# Reading the interface of a minibinder designed against Imm1

The target is Imm1, an immunity protein from Cyanobacteriota, and the sequence used here may be one domain of it. The site consists of several β-strands and their neighbouring loops. The minibinder lays its second strand alongside a target strand, while its first helix and the following loop cover the adjacent surface.

Target sequence: MFISEFSVEDWQGNQNKGSVQPAREWQQIEIAINQLDGNHRTLVTLESEGETHMAIGGGEDKYLVYLTFDNEQFHYVVEPSNPNGDESLVVGGQVGIYPAKLCVDKDTAMKAAKTFAELGAMEKSVIWERDGVAEPV

Starting binder sequence: MSSSNGKEKVIVEFILLLEDNSGEVYRMYSSEEFEGPLSEEDLEEIKERAKRSARNRLNFYRRHFDDFRKAKLILILRVIAGDKVREILVARL

Predicted structure:
Amino acid sequence: MFISEFSVEDWQGNQNKGSVQPAREWQQIEIAINQLDGNHRTLVTLESEGETHMAIGGGEDKYLVYLTFDNEQFHYVVEPSNPNGDESLVVGGQVGIYPAKLCVDKDTAMKAAKTFAELGAMEKSVIWERDGVAEPV
Amino acid sequence: MSSSNGKEKVIVEFILLLEDNSGEVYRMYSSEEFEGPLSEEDLEEIKERAKRSARNRLNFYRRHFDDFRKAKLILILRVIAGDKVREILVARL
Repeated sequence: MFISEFSVEDWQGNQNKGSVQPAREWQQIEIAINQLDGNHRTLVTLESEGETHMAIGGGEDKYLVYLTFDNEQFHYVVEPSNPNGDESLVVGGQVGIYPAKLCVDKDTAMKAAKTFAELGAMEKSVIWERDGVAEPV
Repeated sequence: MSSSNGKEKVIVEFILLLEDNSGEVYRMYSSEEFEGPLSEEDLEEIKERAKRSARNRLNFYRRHFDDFRKAKLILILRVIAGDKVREILVARL
């Protein structure tokens, strides 16, 4: 495994009683992503050394996925064929409104997560959109 | 308490106090188990990882939610080894 650890959530109101677990094999992360329910478990993070990490948020049928190597440039998995408009997701226990293109299905989220978890790479069979650094000051 | 033949389990509890723009505080808890004892060097490595992870979490909230654009985060570790509990203020972000 390229990643060393992953985290899961357990939201009850304004309190999240989650865990951090060592990442030994893909099946652990597959289970964690399958357990995302958009309510109590709304975010899985995959972490390695330094600032490199992936976040998989949401649940049921809609997921937000980003990957960053430096906390400055963020790479989002997109589904450009999604209808125009916005979608509501719960990520990190907070309701957010996202462009529908950022709300991908579980299979797409799983592919991106597996390649990163095992290899530390961006999965080439999905489409990525880079969100650059913050606005110029 | 009598001594043990095995390695002691050490639980490090990560406590993130995330304050949104309005001052509402969200308490985020997670934990990690270690086989102890933890040296001071081990603890420094855990603090550094936790601070990076906390910064990642804060950046996520600031980027994705209008109510969190000015969010602040306090990171506290609770190190639990047997009967001993030590709380450490690691960072104010």

All structures and binding outcomes here are a model's predictions, not experimental observations. Each step makes one or more changes to the template, meaning the best design so far, and is compared with it. Changes always refer to binder residues.

## The second strand

Step 1 is Y26T, in the binder's second strand, where the tyrosine rests against target N14 and Q94. The prediction lists its effect on binding as roughly null, and the template stays. The threonine touches target W11 instead, and two hydrogen bonds disappear elsewhere, including a backbone bond from binder R27 to target N14. The large ring appears dispensable here.

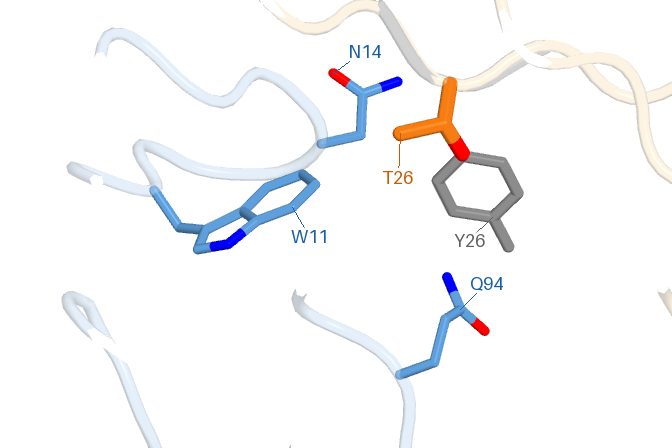
Y26T with target W11, N14 and Q94, showing the old side chain in gray, the new one in orange and target residues in blue. In every panel, a dashed line is a polar contact in that particular model; the discussion ignores those that don't recur across predictions.

## The helix face

Step 2 is Y61S. This helix tyrosine lies against target G92 and Q94 and hydrogen-bonds to the G92 backbone. The computed binding call is a large loss, so Y61 stays. The model cannot place this variant on the target with confidence, leaving no contacts to interpret. Serine keeps a hydroxyl, but is probably too short to deliver it to the same spot.

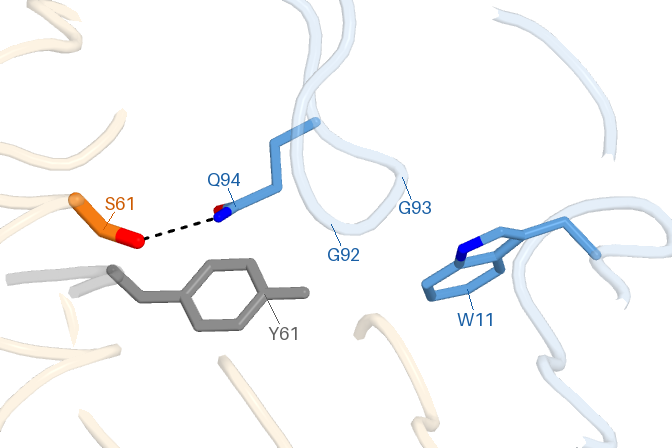
Y61S with target W11, G92, G93 and Q94.

Step 3 is F60I/Y61F. Binder F60 sits against target Y66 and V91, while binder Y61 makes its bond to target G92. The binder bearing both changes is predicted to stick far worse than the template and is set aside. I60 keeps only the contact with target Y66, and F61 still touches target G92 and Q94 but has no hydroxyl for the bond. Either loss could matter, and this pair cannot separate them.

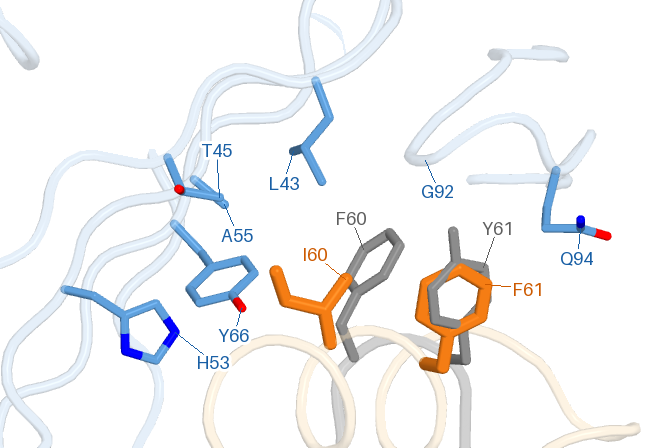
F60I/Y61F with target residues including H53, Y66, G92 and Q94.

Step 4 is N56S, about a turn earlier in the helix. The asparagine hydrogen-bonds to target H53 and N71 and also leans on H53. Basically, the change pushes predicted binding downward, and it is not kept. Serine retains only the N71 bond, and binder S53 loses its bond to target E47. The shorter side chain probably cannot span this polar patch.

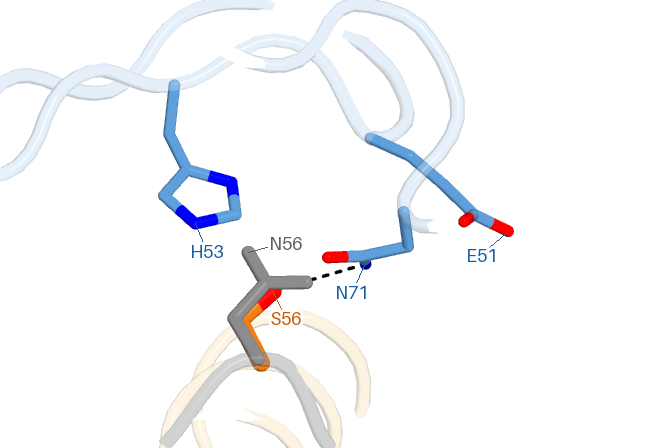
N56S with target E51, H53 and N71.

Step 5 is N56H, replacing the same asparagine between target H53 and N71. The modelled effect on binding is strongly favorable, and this variant becomes the template. Histidine hydrogen-bonds to target E47, E51 and H53 and nestles against E51, H53 and N71. Binder R52 also gains contacts with target E49 and E51, although a few contacts elsewhere lapse. A ring with two nitrogens plausibly suits this acidic, polar patch by reaching partners that asparagine and serine miss.

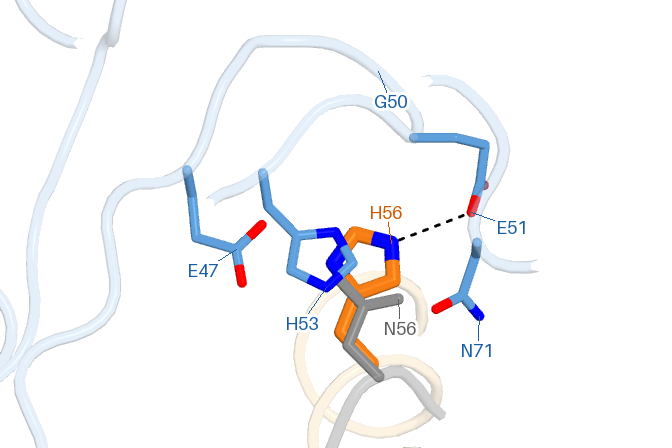
N56H with target E47, G50, E51, H53 and N71.

Step 6 is F60Y, adding a hydroxyl to the ring that meets target Y66 and V91. Predicted binding after this change is sharply reduced, so F60 stays. Tyrosine keeps both contacts, reaches target L64 and hydrogen-bonds to target Y98. Meanwhile, binder R52, R57 and H64 lose contacts with target E51, S7 and Y66, respectively. Fitting a hydroxyl into this mostly nonpolar spot may disturb the helix, although the contacts alone do not explain so large a penalty.

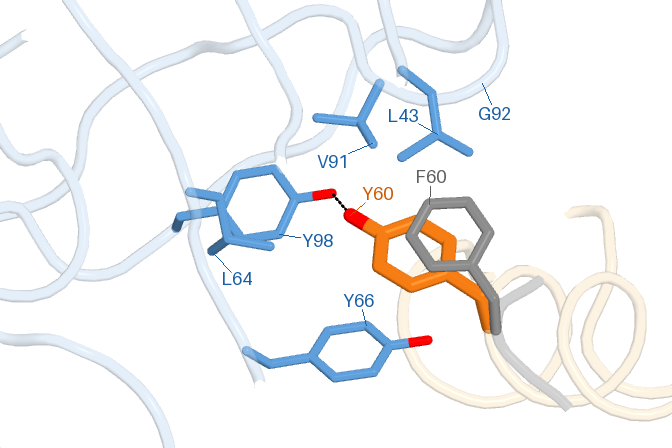
F60Y with target residues including L64, Y66, V91 and Y98.

Step 7 is Y61F alone, removing the hydroxyl that bonds to the target G92 backbone. The prediction lists its effect on binding as strongly unfavorable, and the template keeps tyrosine. The ring still meets target G92 and Q94, but the bond is gone, and binder R57 loses its links to target S7 and E9. Since only the hydroxyl differs, it likely anchors this part of the helix. Its absence could also account for step 3, leaving the effect of F60I unresolved.

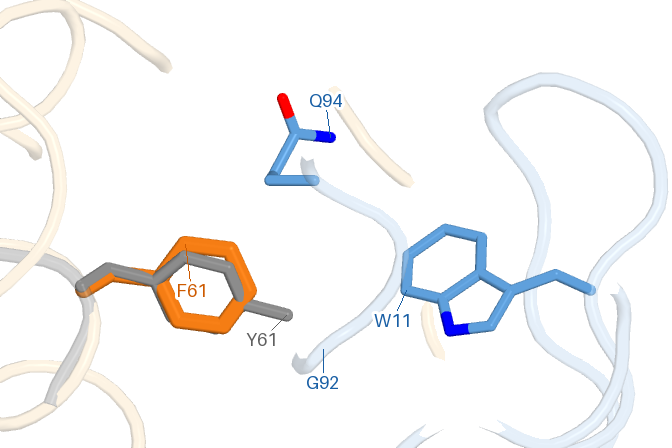
Y61F with target W11, G92 and Q94.

## The paired strand, the helix end and the loop

Step 8 is R27L/Y29L. Binder R27 makes backbone hydrogen bonds with target N14 and N16. Binder Y29 makes them with target N16 and G18, and also touches Q15 and K17. The computed binding call is essentially no change, so the template stands. Both leucines preserve the backbone bonds, with L27 touching target Q15 and L29 touching target K17. Strand pairing uses main-chain atoms, which probably explains the tolerance.

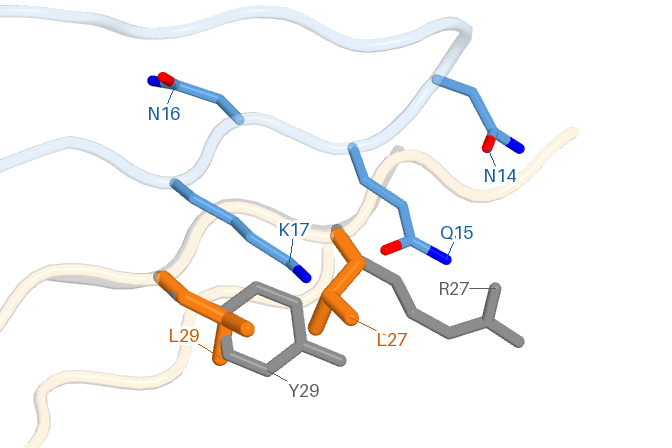
R27L/Y29L with target N14, Q15, N16 and K17.

Step 9 is S30I/D67K. Binder S30, in the strand, touches target S19, while binder D67, in the loop, has no steady partner. The binder bearing this pair is predicted to stick better than the template and replaces it. I30 spreads across target G18, S19 and V20, K67 hydrogen-bonds to target Q94, and binder S31 gains backbone bonds to target G18 and V20. Isoleucine favors strand geometry and may firm up the pairing, while lysine supplies reach. Neither change can be credited alone.

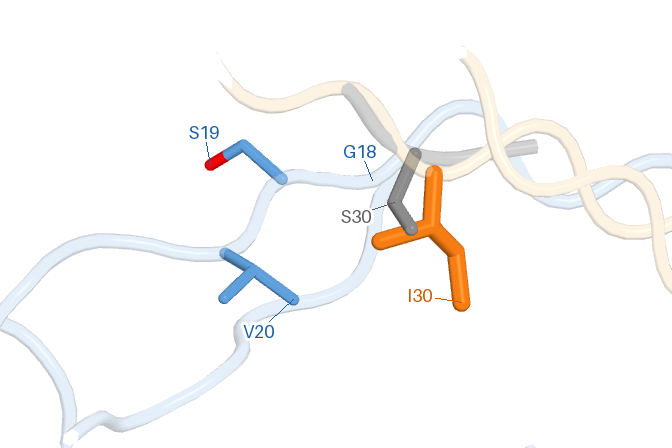
S30I with target G18, S19 and V20.

Step 10 is H64Y/F65Y, where the helix gives way to the loop. Binder H64 touches target Y66 and hydrogen-bonds to target Y76, and binder F65 lies along target Q94, V95 and G96. Basically, the pair pushes modelled binding downward, and it is dropped. Y64 keeps the Y76 bond and reaches target A134, but leaves Y66. Y65 gives up V95 and G96 while bonding to target Y98 and the V91 and Q94 backbones. These bonds may not repay the lost packing and the cost of stripping water from the hydroxyls.

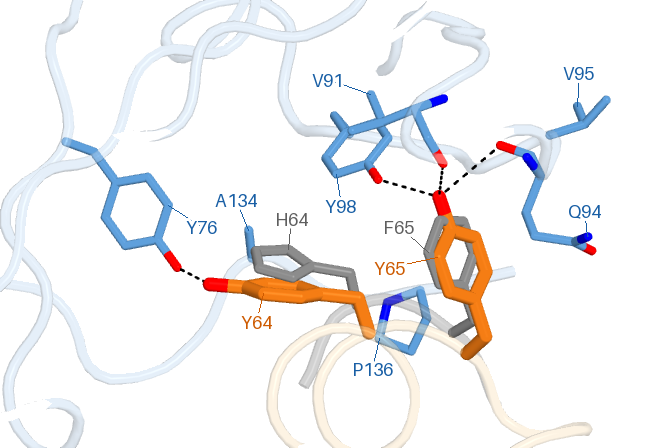
H64Y/F65Y with target residues including Y76, V91, Q94, Y98 and A134.

Step 11 is S31V, at a strand position whose backbone pairs with target G18 and V20. The expected effect on binding is about neutral, and serine stays. Valine keeps both bonds and adds a contact with target S19. As in step 8, the backbone seems to do most of the work.

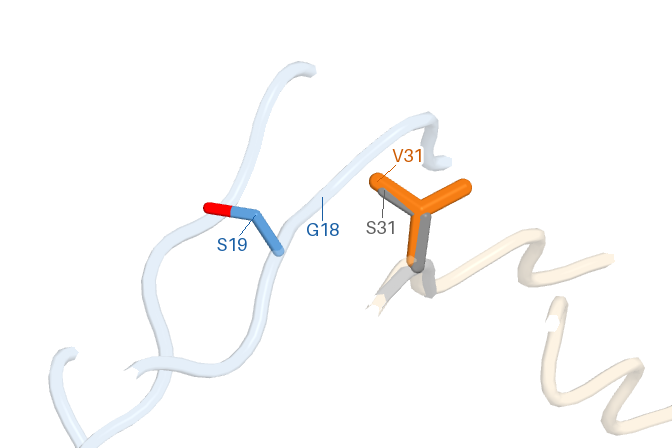
S31V with target G18 and S19.

## The first strand

Step 12 is F14R. This phenylalanine touches target V20 in the starting design but has no steady target contact in the template. Predicted binding after the change is improved, and R14 joins the template. Arginine forms a salt bridge with target E5 and rests against V20, while binder R57 regains a salt bridge with target E9. The likely benefit is a long, positive side chain reaching an acidic residue that also lies near the binder's negative E32.

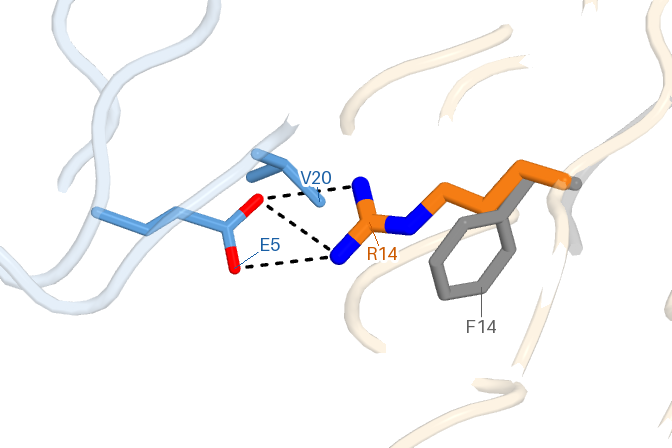
F14R with target E5 and V20.

## The surface around target Q94

Step 13 is F68L, at a loop position whose ring leans on target Q94. The prediction lists its effect on binding as about null, so F68 stays. Leucine touches the same glutamine, suggesting that this contact does not require an aromatic ring.

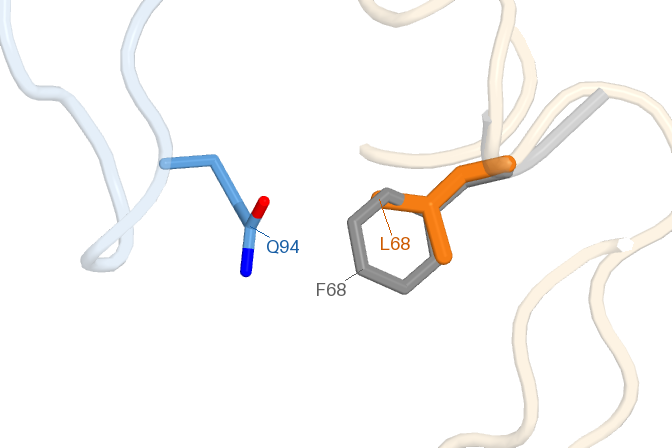
F68L with target Q94.

Step 14 is R57M/Y61I, both in the helix. Binder R57 hydrogen-bonds to target S7 and forms a salt bridge with E9, while binder Y61 engages target G92 and Q94. The computed binding call is a loss, and neither change is kept. Neither new side chain holds a steady target contact. Losing the polar links is a plausible cause, though the share of R57M is unknown. The contacts do not explain why this drop is milder than that of Y61F on an earlier template.

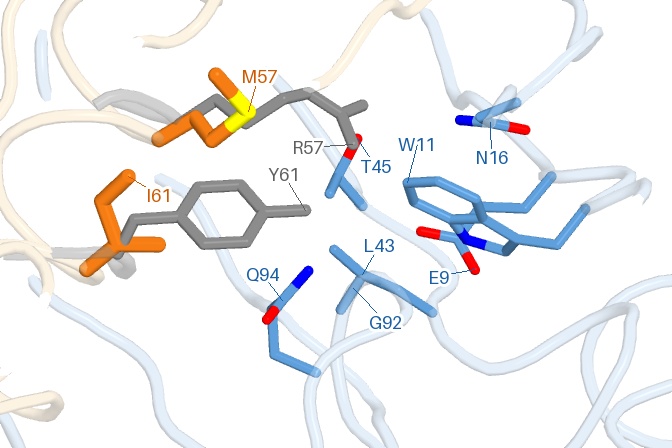
R57M/Y61I with target residues including E9, W11, G92 and Q94.

Step 15 is F65H/K67Q. In the binder loop, F65 covers target Q94, V95 and G96, and K67 hydrogen-bonds to Q94. The binder bearing both changes is expected to stick about as well as the template, which stays. H65 touches only Q94, Q67 preserves the bond, and binder Y26, R63 and H64 each pick up a contact. Those gains may offset the smaller footprint of histidine, and a positive charge at position 67 appears optional.

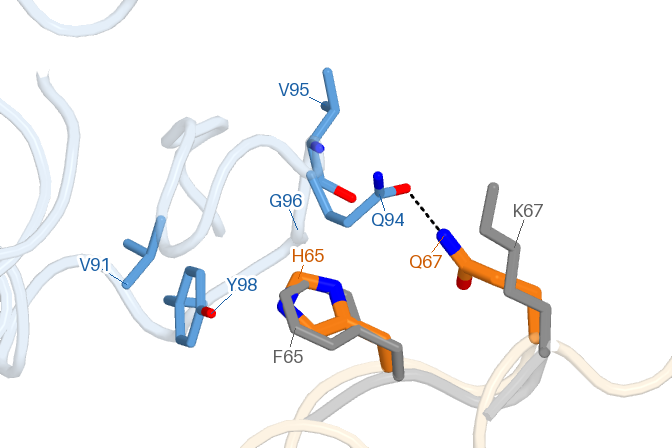
F65H/K67Q with target V91, Q94, V95, G96 and Y98.

Step 16 is Y26F/E32A, at opposite ends of the paired stretch of strand. Binder Y26 now touches target N14, while binder E32 touches target V20 and sits near the like-charged target E5. Basically, the pair leaves predicted binding where it is, and the template is retained. F26 meets target W11 and N14, and A32 only grazes V20. Relief of charge repulsion may be offset by reduced packing and by the loss of salt bridges from binder R49 and R57 to target E5 and E9, although R49 finds target E49 instead.

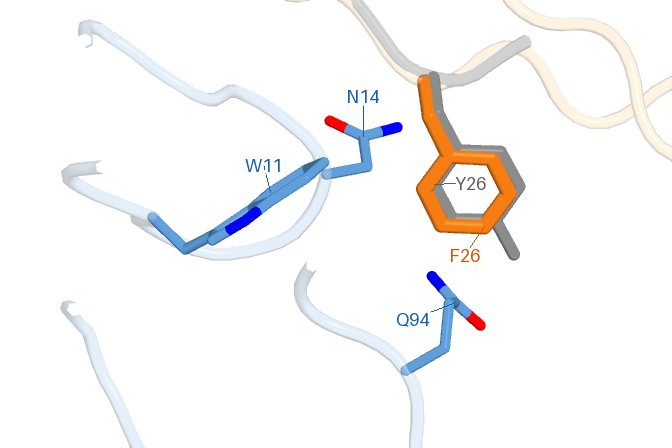
Y26F with target W11, N14 and Q94.

## The whole interface

The best design of the series carries F14R/S30I/N56H/D67K. Its predicted binding is far better than that of the starting design, and its interface is modelled with confidence.

Final binder sequence: MSSSNGKEKVIVERILLLEDNSGEVYRMYISEEFEGPLSEEDLEEIKERAKRSARHRLNFYRRHFDKFRKAKLILILRVIAGDKVREILVARL

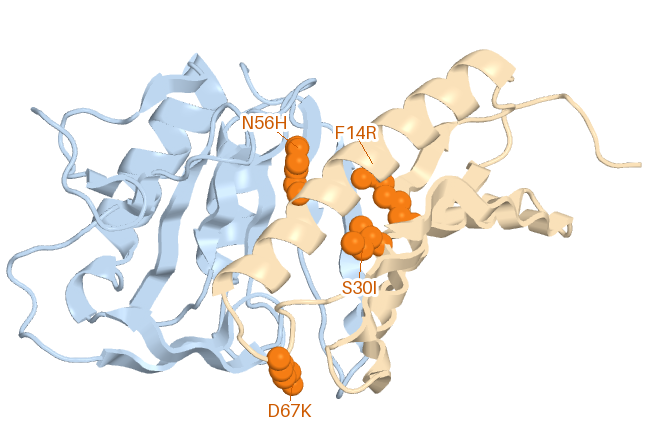
The final complex, with the target in pale blue, the binder in pale orange and side chains that differ from the start as orange spheres.

The predictions favor a binder whose helix carries three particular side chains. Position 56 does best with histidine, reaching the polar patch of target E47, E51, H53 and N71. Position 60 favors phenylalanine against target Y66 and V91. Position 61 favors tyrosine, whose hydroxyl reaches the target G92 backbone. The changes to avoid are shortening position 56 to serine, adding a hydroxyl at 60 and removing the one at 61. Arginine at 57 is worth retaining, though it is never tested alone.

Beside the helix, the predictions favor backbone pairing along target N14 to V20, with considerable freedom in the side chains at binder positions 26, 27, 29, 31 and 32. They also favor arginine at binder position 14, facing target E5, and isoleucine at 30 together with a long hydrogen-bonding side chain at 67. The binder loop tolerates some smaller residues, but placing tyrosines at both 64 and 65 is disfavored. On this target, an extra modelled hydrogen bond seems to help only when the side chain making it also fits its surroundings.